The target is a type II toxin-antitoxin system death-on-curing family toxin from Brevibacterium.

Target sequence: MTIVYLGVEDVIRIHDSEERSGVRDRGILESAVEAPKGGFGGQEYYESLIEKAAALMRGLAQGHPFVDGNKRCAWLSAIVFLQLNDVSIVADQKIAAEFVEITVVKNRGSIAEIAGFLNRHQVLS

Starting antibody Fv, numbered sequentially along each chain (H: marks heavy, L: light, and target residues have no prefix): VH: QVQLQESGAEVMKPGASVKISCKATGYNSRSLGAEWMKQRPGGGLEYIGEILPVLGKAYYNEKFKGKATFTADTSSNTAYMQLSSLTSEDSAVYYCARRVSNDEYWGQGTTLTVSS VL: DIELTQSPATLSVTPGDSVSLSCRASQSVYNRLHWYQQKSHEPPRLLIKYVSISQSGIPSRFSGSGSGTDFTLSINSVETEDFGMYFCGQHYSGTGTFGGGTKLEIK

In silico complex, binder last:
């Protein structure tokens, strides 16, 4: 019932596992990390785990908080968030990379589009 | 409150192997992974490496490659470090550390004594 | 390997004094520099992460500053509970080092 959220330092550790570049904009990073909890008037914008993961992915991929490796970090952070909450995503590495690069970043993908992709790749655990 | 419990002290003979555990308990104690450190009397802290189970990755300080092997059981929230081919140089206190909700927690330490 | 050099090795002070501890890296660690406290017979604990970000529950008298290769931990108005060892450390995916430590002791 209680959701395990990633913190800023968790996302940095995920990024560092793949890329040696640093944080370009810490404010953007903080905003992206907090996006899954976003809301107004006691109502959360993103009610499902999948929608929360999509918000995290979008914030990191579109916000570009790191010098390099933002797309890879965005994907991995969303997957780690879901896995820590017992939701497993399995996607071909090249398909996932193209999705983030094209749909999420170049085409400025919406939460609904990202959540749809994650839903289609969810596996029973 | 998050607590990290390491396995108890070990006295081992040279050439043996030992497996040290680090179990996290408490509210929202799941974490990305675990880091391992060594501290000998009079020496400083040494970083052994880390395991990131969800990412399927383990990273070792070059000094400890071949000496330490990391595993994890995510269902029990437990990380493990095996030390092989023990020598007296391996006698030390071994710490695990885990980051939970932006805060870092350290285990109580596992004292390993390797003597003939 | 990146060497972290801490100075001074020992710092003798009276409670109420303000002090600064130095950590110098042999090459840039960017902002991946952390400070730890270790009291006798206790495990280390994280005080300051990423140069200047406090761990939850750390008193505000502890602060960190610096960049690149030169870093400082400041303790404003030392309290009796602050005596012990202080380490700086940098960790990067299996590549990591700690400084040799600064002992903060009562004068």
């Amino acid at each position: 019932m209680t959701i395990v959220y990633l913190g800023v330092e968790d996302v940095i550790r995920i990024h560092d596992s793949e890329e040696r570049s640093g944080v370009r904009d810490r404010g953007i990073l903080e905003s992206a990390v907090e996006a899954p909890k976003g809301g107004f008037g006691g109502q959360e914008y993103y009610e499902s785990l999948i929608e929360k993961a999509a918000a995290l992915m979008r914030g990191l991929a579109q916000g570009h908080p790191f010098v390099d490796g933002n797309k890879r970090c965005a994907w991995l952070s969303a997957i780690v968030f879901l896995q820590l909450n017992d939701v497993s995503i399995v996607a071909d590495q090249k398909i996932a990379a193209e999705f983030v690069e094209i749909t999420v970043v170049k085409n400025r993908g919406s939460i609904a589009e990202i959540a749809g992709f994650l839903n289609r790749h969810q596996v029973l655990s | 409150q998050v607590q990290l419990q390491e396995s108890g002290a070990e006295v081992m003979k040279p050439g043996a192997s030992v497996k040290i555990s680090c179990k996290a308990t408490g509210y929202n104690s799941r974490s990305l992974g675990a880091e391992w450190m060594k501290q000998r009397p009079g020496g400083g802290l040494e970083y052994i490496g880390e395991i990131l189970p969800v990412l399927g990755k383990a990273y070792y300080n070059e000094k400890f490659k071949g000496k330490a092997t990391f595993t994890a059981d995510t269902s029990s929230n437990t990380a493990y470090m095996q030390l092989s081919s023990l020598t007296s140089e391996d006698s030390a206190v071994y710490y695990c550390a885990r980051r939970v909700s932006n805060d870092e927690y350290w285990g109580q330490g596992t004292t390993l004594t390797v003597s003939s | 390997d990146i060497e972290l050099t801490q100075s001074p090795a020992t710092l003798s002070v009276t409670p109420g004094d303000s002090v600064s501890l130095s950590c110098r890296a042999s090459q840039s660690v960017y902002n991946r520099l952390h400070w730890y406290q270790q009291k006798s017979h206790e495990p280390p604990r994280l005080l300051i992460k990423y140069v200047s970000i406090s761990q939850s529950g750390i008193p505000s008298r502890f602060s960190g500053s610096g960049s690149g290769t030169d870093f400082t931990l400041s303790i404003n108005s030392v309290e009796t509970e602050d005596f012990g060892m202080y380490f700086c450390g940098q960790h990067y995916s299996g590549t990591g080092t700690f400084g040799g430590g600064t002992k903060l002791e009562i004068k």

All structures and effects on binding here are computed predictions, untested by experiment.

The first step, H:G33W/L:Y50K, weakened predicted binding relative to the starting design, which remained the template (the best design so far). H:Trp33 lay against the target's Arg13, which glycine had only grazed, but L:Lys50 gave up the tyrosine's packing against Glu9 and Ile12. The antibody also shifted, and H:Leu32 lost contact with Arg13 and Ile14, perhaps to make room for the tryptophan.

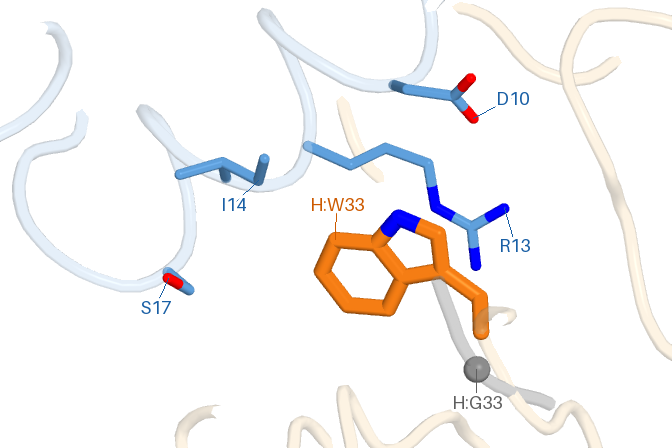
H:G33W beside Asp10, Arg13, Ile14 and Ser17, with the old side chain gray, the new one orange and target residues blue. Each close-up shows one of several predicted models, with close polar atoms joined by dashes; only those that persist from model to model count as bonds in the text.

Given H:Y27M/H:L52S, the model expected greatly diminished binding. H:Tyr27 had packed against Thr2 and hydrogen-bonded to it, while H:Leu52 had brushed Arg13 and Ser17. The variant could not be placed reliably on the target, so blaming either the lost ring or the lost hydrophobic bulk would be a guess.

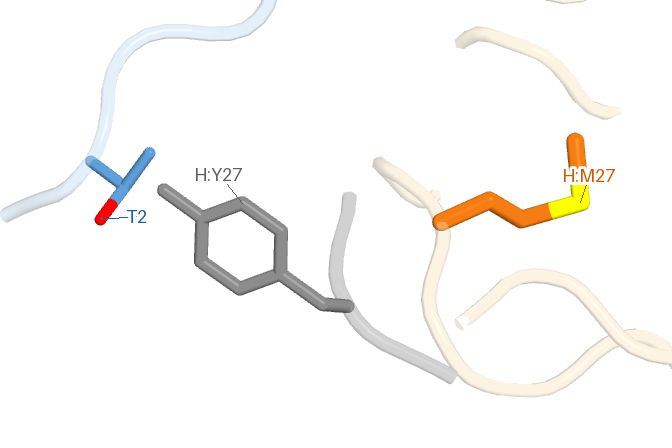
H:Y27M near Thr2, overlaid on the template's pose.

Predicted affinity after H:R30D/H:L55I turned out far lower. H:Arg30 had formed a salt bridge with Asp86 and a hydrogen bond to the Leu84 backbone, and H:Leu55 had rested on Leu76 and Val80. No trustworthy pose emerged, though an aspartate facing Asp86 would plausibly be repelled.

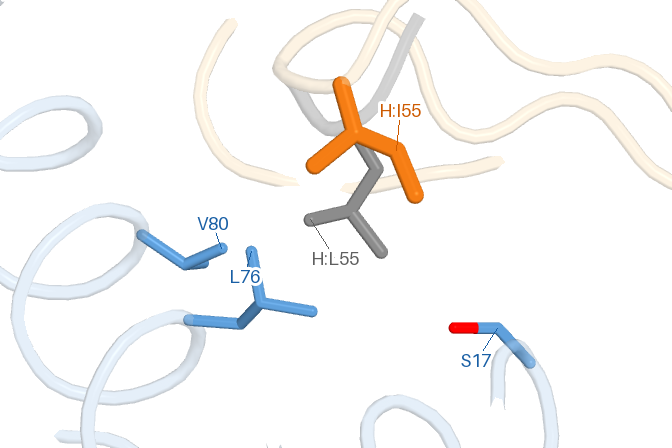
H:L55I near Ser17, Leu76 and Val80, overlaid on the template's pose.

The computed effect of H:S31N/H:R99K was negative for binding. H:Asn31 only skimmed Leu84, as serine had, and H:Lys99 kept the contact with Glu9 while easing the charge conflict with Arg13. The cost may have arisen elsewhere: despite new bonds to Arg13 and Arg20, H:Leu32 left Ile14 and L:Tyr92 lost its hydrogen bond to the Arg20 backbone.

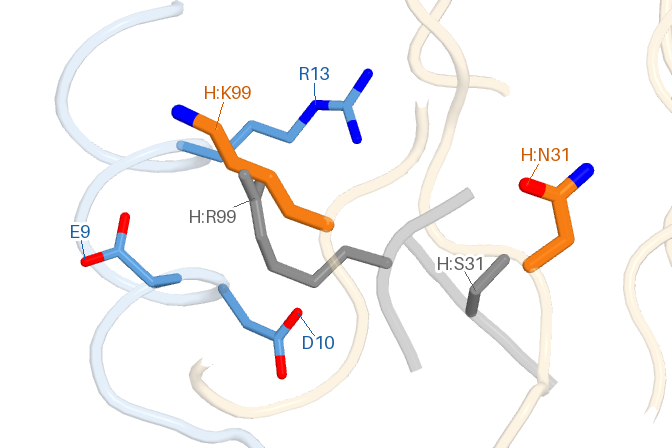
H:S31N/H:R99K, shown with Glu9, Asp10 and Arg13.

The H:Y27T/H:E50Q variant was predicted to associate much less readily than the template. It removed both the ring that sat on Thr2 and the charge that paired with Arg13. Glutamine resembles glutamate but cannot form a salt bridge, a possible explanation that went unchecked because the modeled complex was too uncertain.

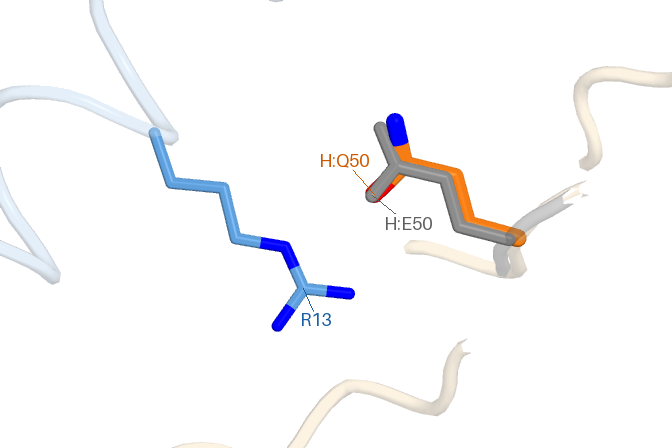
H:E50Q next to Arg13, overlaid on the template's pose.

With H:L52M/H:V54Y, the modeled hold on the target was stronger, and this variant became the template. Flexible H:Met52 settled against Arg13, which leucine had hardly reached. H:Tyr54 kept valine's contacts with Val80 and Gln83 and extended to Leu84. Fuller coverage of that largely hydrophobic helix face probably helped, although the two mutations were not tested separately.

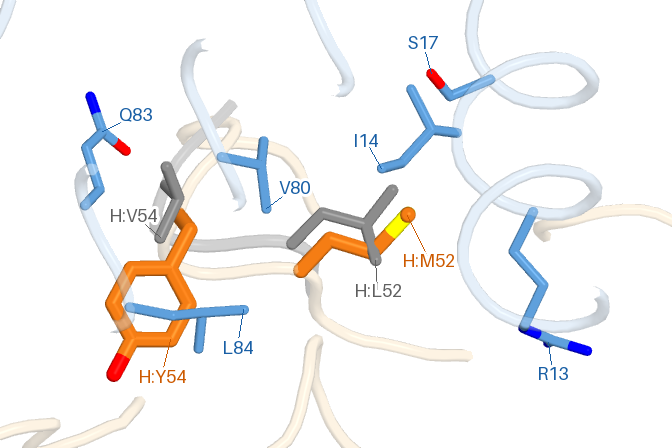
H:L52M/H:V54Y among Arg13, Val80, Gln83 and Leu84.

H:M52I/H:Y54Q made predicted binding deteriorate versus the new template. H:Ile52 still leaned on Arg13, but H:Gln54 reached only Val80 and Leu84, and L:Arg32 lost its hydrogen bond to the Ser21 backbone. A polar amide may cover this patch less well than a broad aromatic ring.

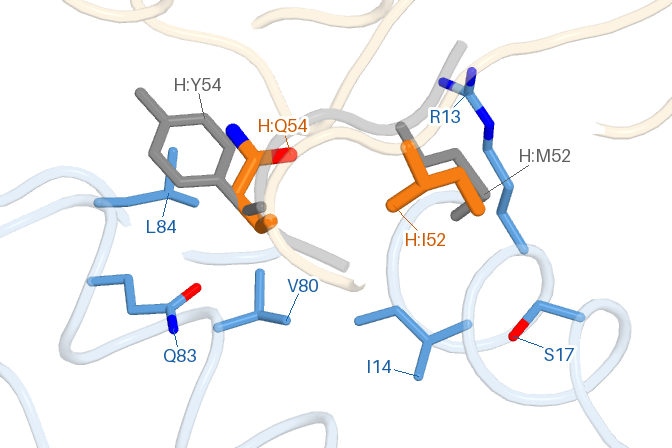
H:M52I/H:Y54Q among Arg13, Val80, Gln83 and Leu84.

For H:S31I/L:N31Y, the model expected much poorer binding. Neither new side chain engaged the target consistently. Elsewhere, hydrogen bonds to Glu9 and Arg20 appeared, while H:Glu35 lost its salt bridge to Arg13 and some packing at Thr2 and Glu9 vanished. These mixed changes did not clearly account for so large a drop.

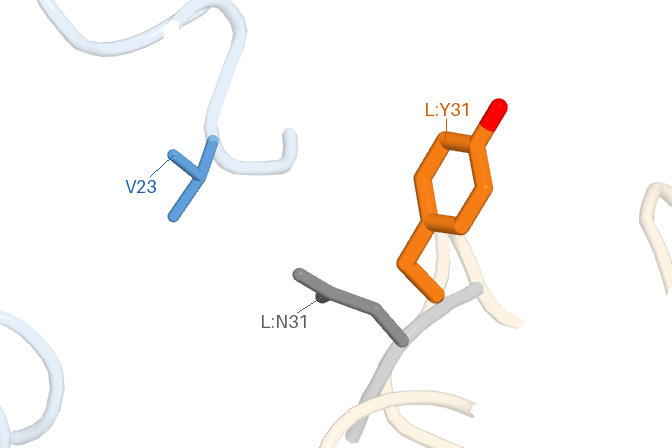
L:N31Y, shown with Val23.

Computed affinity following H:R99E/L:T95S was essentially unchanged, so the template stayed. H:Glu99 turned repulsion from Arg13 into a salt bridge, but put its negative charge close to Glu9 and Asp10, and the effects may have canceled. Neither L:Thr95 nor L:Ser95 made lasting contact with the target.

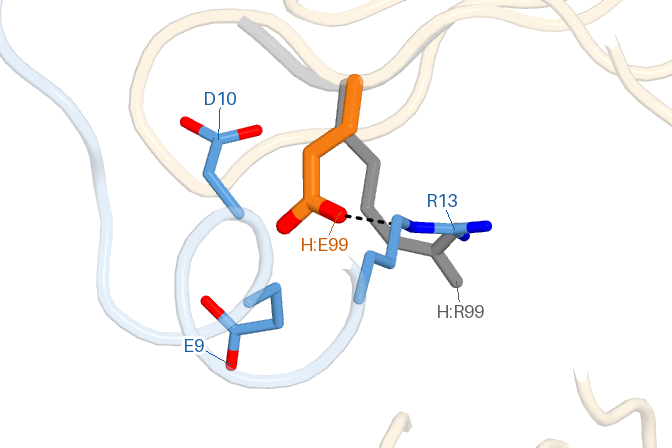
H:R99E beside Glu9, Asp10 and Arg13.

The H:R30L/H:L32I step came out unfavorable for predicted binding. H:Leu30 retained arginine's contact with Val4 but could not replace its polar bonds to Leu84 and Asp86. H:Ile32 met Asp10 and Arg13 instead of Ile14, presumably poorer company for a hydrophobic side chain. L:Lys49 also ended up near the like-charged Arg26.

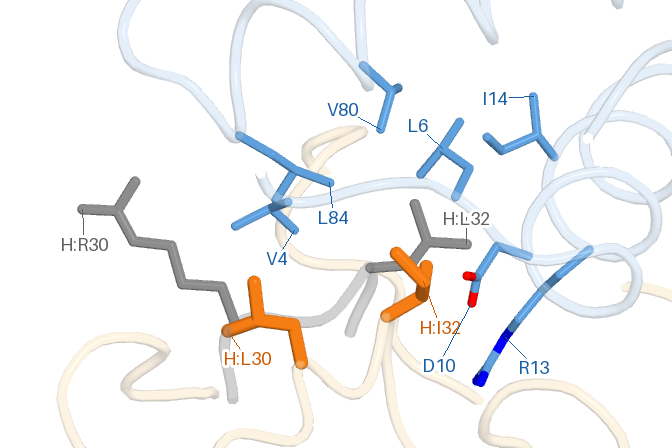
H:R30L/H:L32I among Val4, Asp10, Arg13, Ile14 and Leu84.

The H:Y27H/H:Y59H variant was expected to associate about as readily as the template, and was not kept. H:His27 preserved the packing against Thr2, suggesting that another ring could serve there. H:His59 dropped the hydrogen bond to the Ser17 backbone, and H:Met52 came off Arg13, with little apparent net cost.

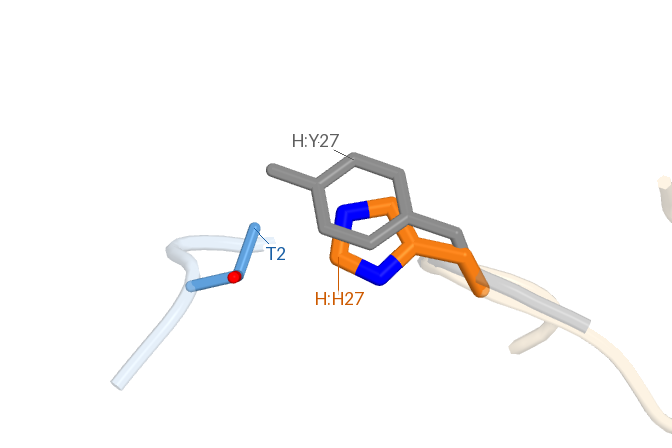
H:Y27H next to Thr2.

In the H:L55Y/L:H91Y variant, modeled binding was far weaker. H:Tyr55 gained a hydrogen bond to Glu18 and kept Leu76, but left Val80. L:Tyr91 packed against and hydrogen-bonded to Arg13, which histidine had scarcely met. Elsewhere, a bond to the Arg20 backbone formed and one to Ser17 broke. The new polar contacts may have been poor compensation for leucine's hydrophobic fit.

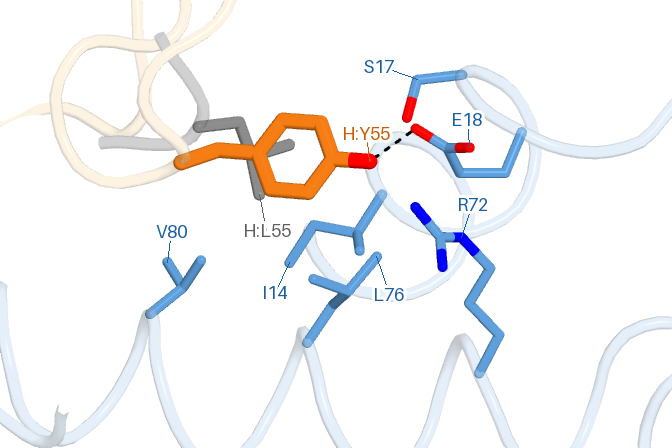
H:L55Y among Ser17, Glu18, Leu76 and Val80.

H:R30N/L:Y92Q worsened predicted binding. H:Asn30 touched Val4 but, like leucine before it, lost the links to Leu84 and Asp86. L:Gln92 stayed against Asp16 and traded the tyrosine's packing with Arg20 for hydrogen bonds to the Asp16 and Glu19 backbones. The missing salt bridge was again a reasonable suspect.

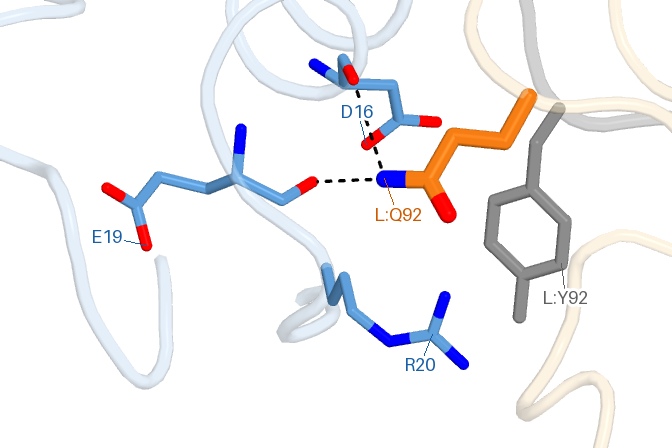
L:Y92Q beside Asp16, Glu19 and Arg20.

Given H:K57E/H:N102Q, the model anticipated sharply reduced binding. H:Lys57 had paired with Glu18 and bonded to the Ser17 backbone, while H:Asn102 had fitted against Gly7 and bonded to the Val8 backbone. Repulsion from Glu18 seemed a likely problem, but there was no dependable structure to inspect.

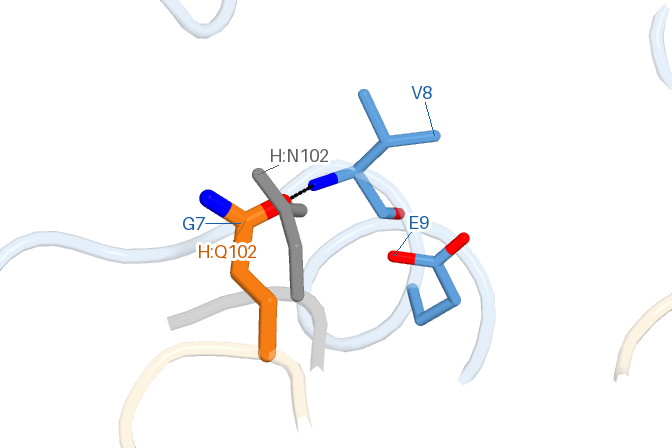
H:N102Q, shown with Gly7, Val8 and Glu9.

Estimated affinity after H:S101I/L:S93D was lower. H:Ile101 lost serine's faint contact with Asp10, and L:Asp93 lay against Ser17, where serine had lightly touched Asp16, Ser17 and Arg20. Adding an acid near Asp16 might have hurt, but the contacts offered no clear explanation.

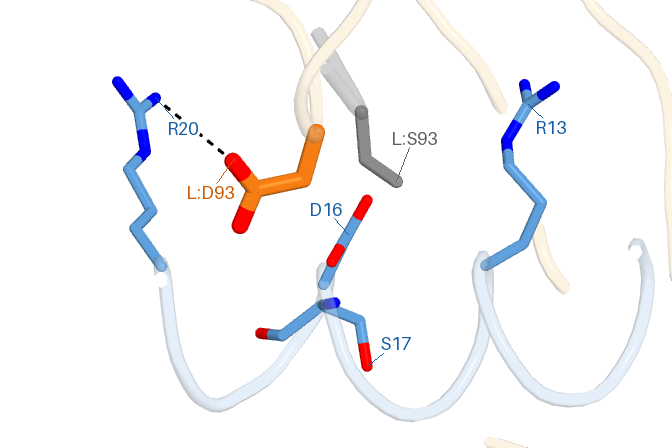
L:S93D among Arg13, Asp16, Ser17 and Arg20.

The computed effect of H:E35Q/H:R99H was positive for binding, and both mutations entered the template. H:Gln35 surrendered a salt bridge to Arg13 and hardly contacted it. H:His99 let go of Glu9 but stayed against Arg13, replacing arginine's repulsion with a hydrogen bond. A mostly neutral histidine may suit this patch of mixed charges, and removing an acid and a base together may have preserved the local balance.

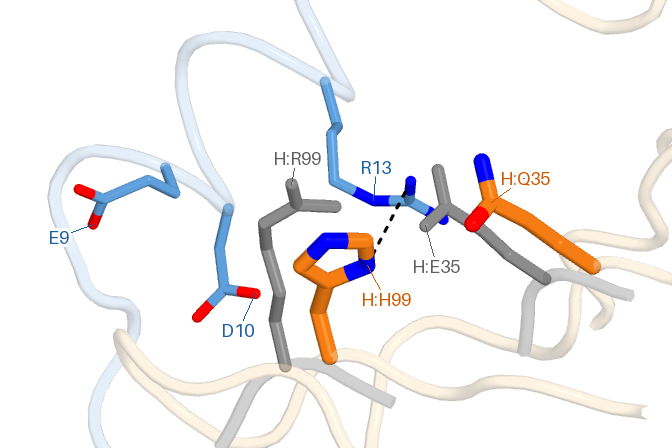
H:E35Q/H:R99H beside Glu9, Asp10 and Arg13.

The H:N28R/H:M52L variant was predicted to associate less readily than that template. H:Arg28 rested on Thr2, where asparagine had only skirted Thr2, Ile3 and Val4. H:Met52 and H:Leu52 both made marginal contact with Arg13 and Ser17, leaving the decline unexplained.

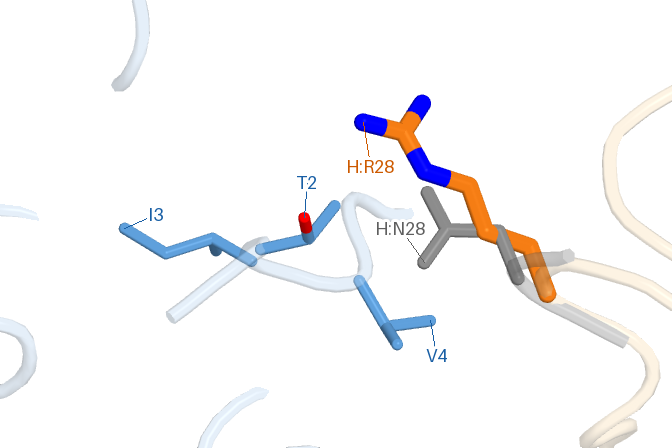
H:N28R near Thr2, Ile3 and Val4.

The best design overall carried H:E35Q/H:L52M/H:V54Y/H:R99H. It was predicted to bind far better than the start, with moderate confidence in its modeled interface.

Final sequence: VH: QVQLQESGAEVMKPGASVKISCKATGYNSRSLGAQWMKQRPGGGLEYIGEIMPYLGKAYYNEKFKGKATFTADTSSNTAYMQLSSLTSEDSAVYYCARHVSNDEYWGQGTTLTVSS VL: DIELTQSPATLSVTPGDSVSLSCRASQSVYNRLHWYQQKSHEPPRLLIKYVSISQSGIPSRFSGSGSGTDFTLSINSVETEDFGMYFCGQHYSGTGTFGGGTKLEIK

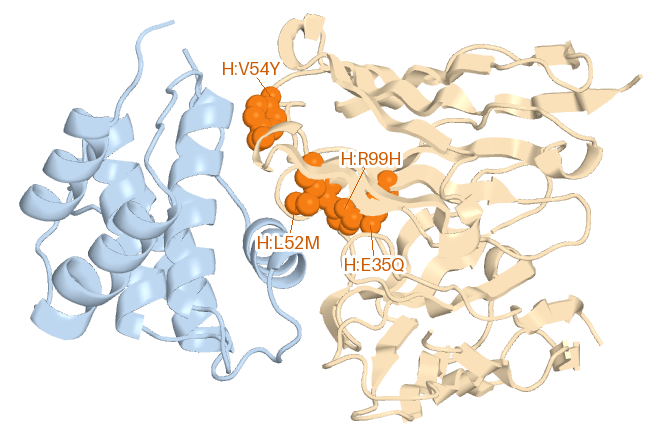
The final complex, with the target pale blue, the antibody pale orange and the mutated side chains as orange spheres.

Because mutations came in pairs, the lessons for single positions are inferences. The predictions favored hydrophobic coverage of the target's Leu76, Val80 and Leu84, with a broad ring at H:54 and leucine at H:55. Around Arg13, they favored an acid at H:50 and a largely neutral hydrogen-bonding partner, H:His99, together with H:Gln35. Methionine at H:52 accompanied the better designs, although its final contact was marginal.

Around this center, the favored designs kept complementary charges: H:Arg30 with Asp86, H:Lys57 with Glu18, L:Arg32 with Asp16 and L:Lys49 with Glu9. They also retained rings at H:27 against Thr2, L:50 against Glu9 and Ile12, and L:92 against Asp16 and Arg20, along with H:Leu32 on Ile14 and H:Asn102 at the Val8 backbone. The predictions argued against removing the positive charge at H:30 or reversing it at H:57, trading those rings for nonaromatic side chains, and adding bulky aromatics at H:33, H:55 or L:91, even when doing so created new contacts.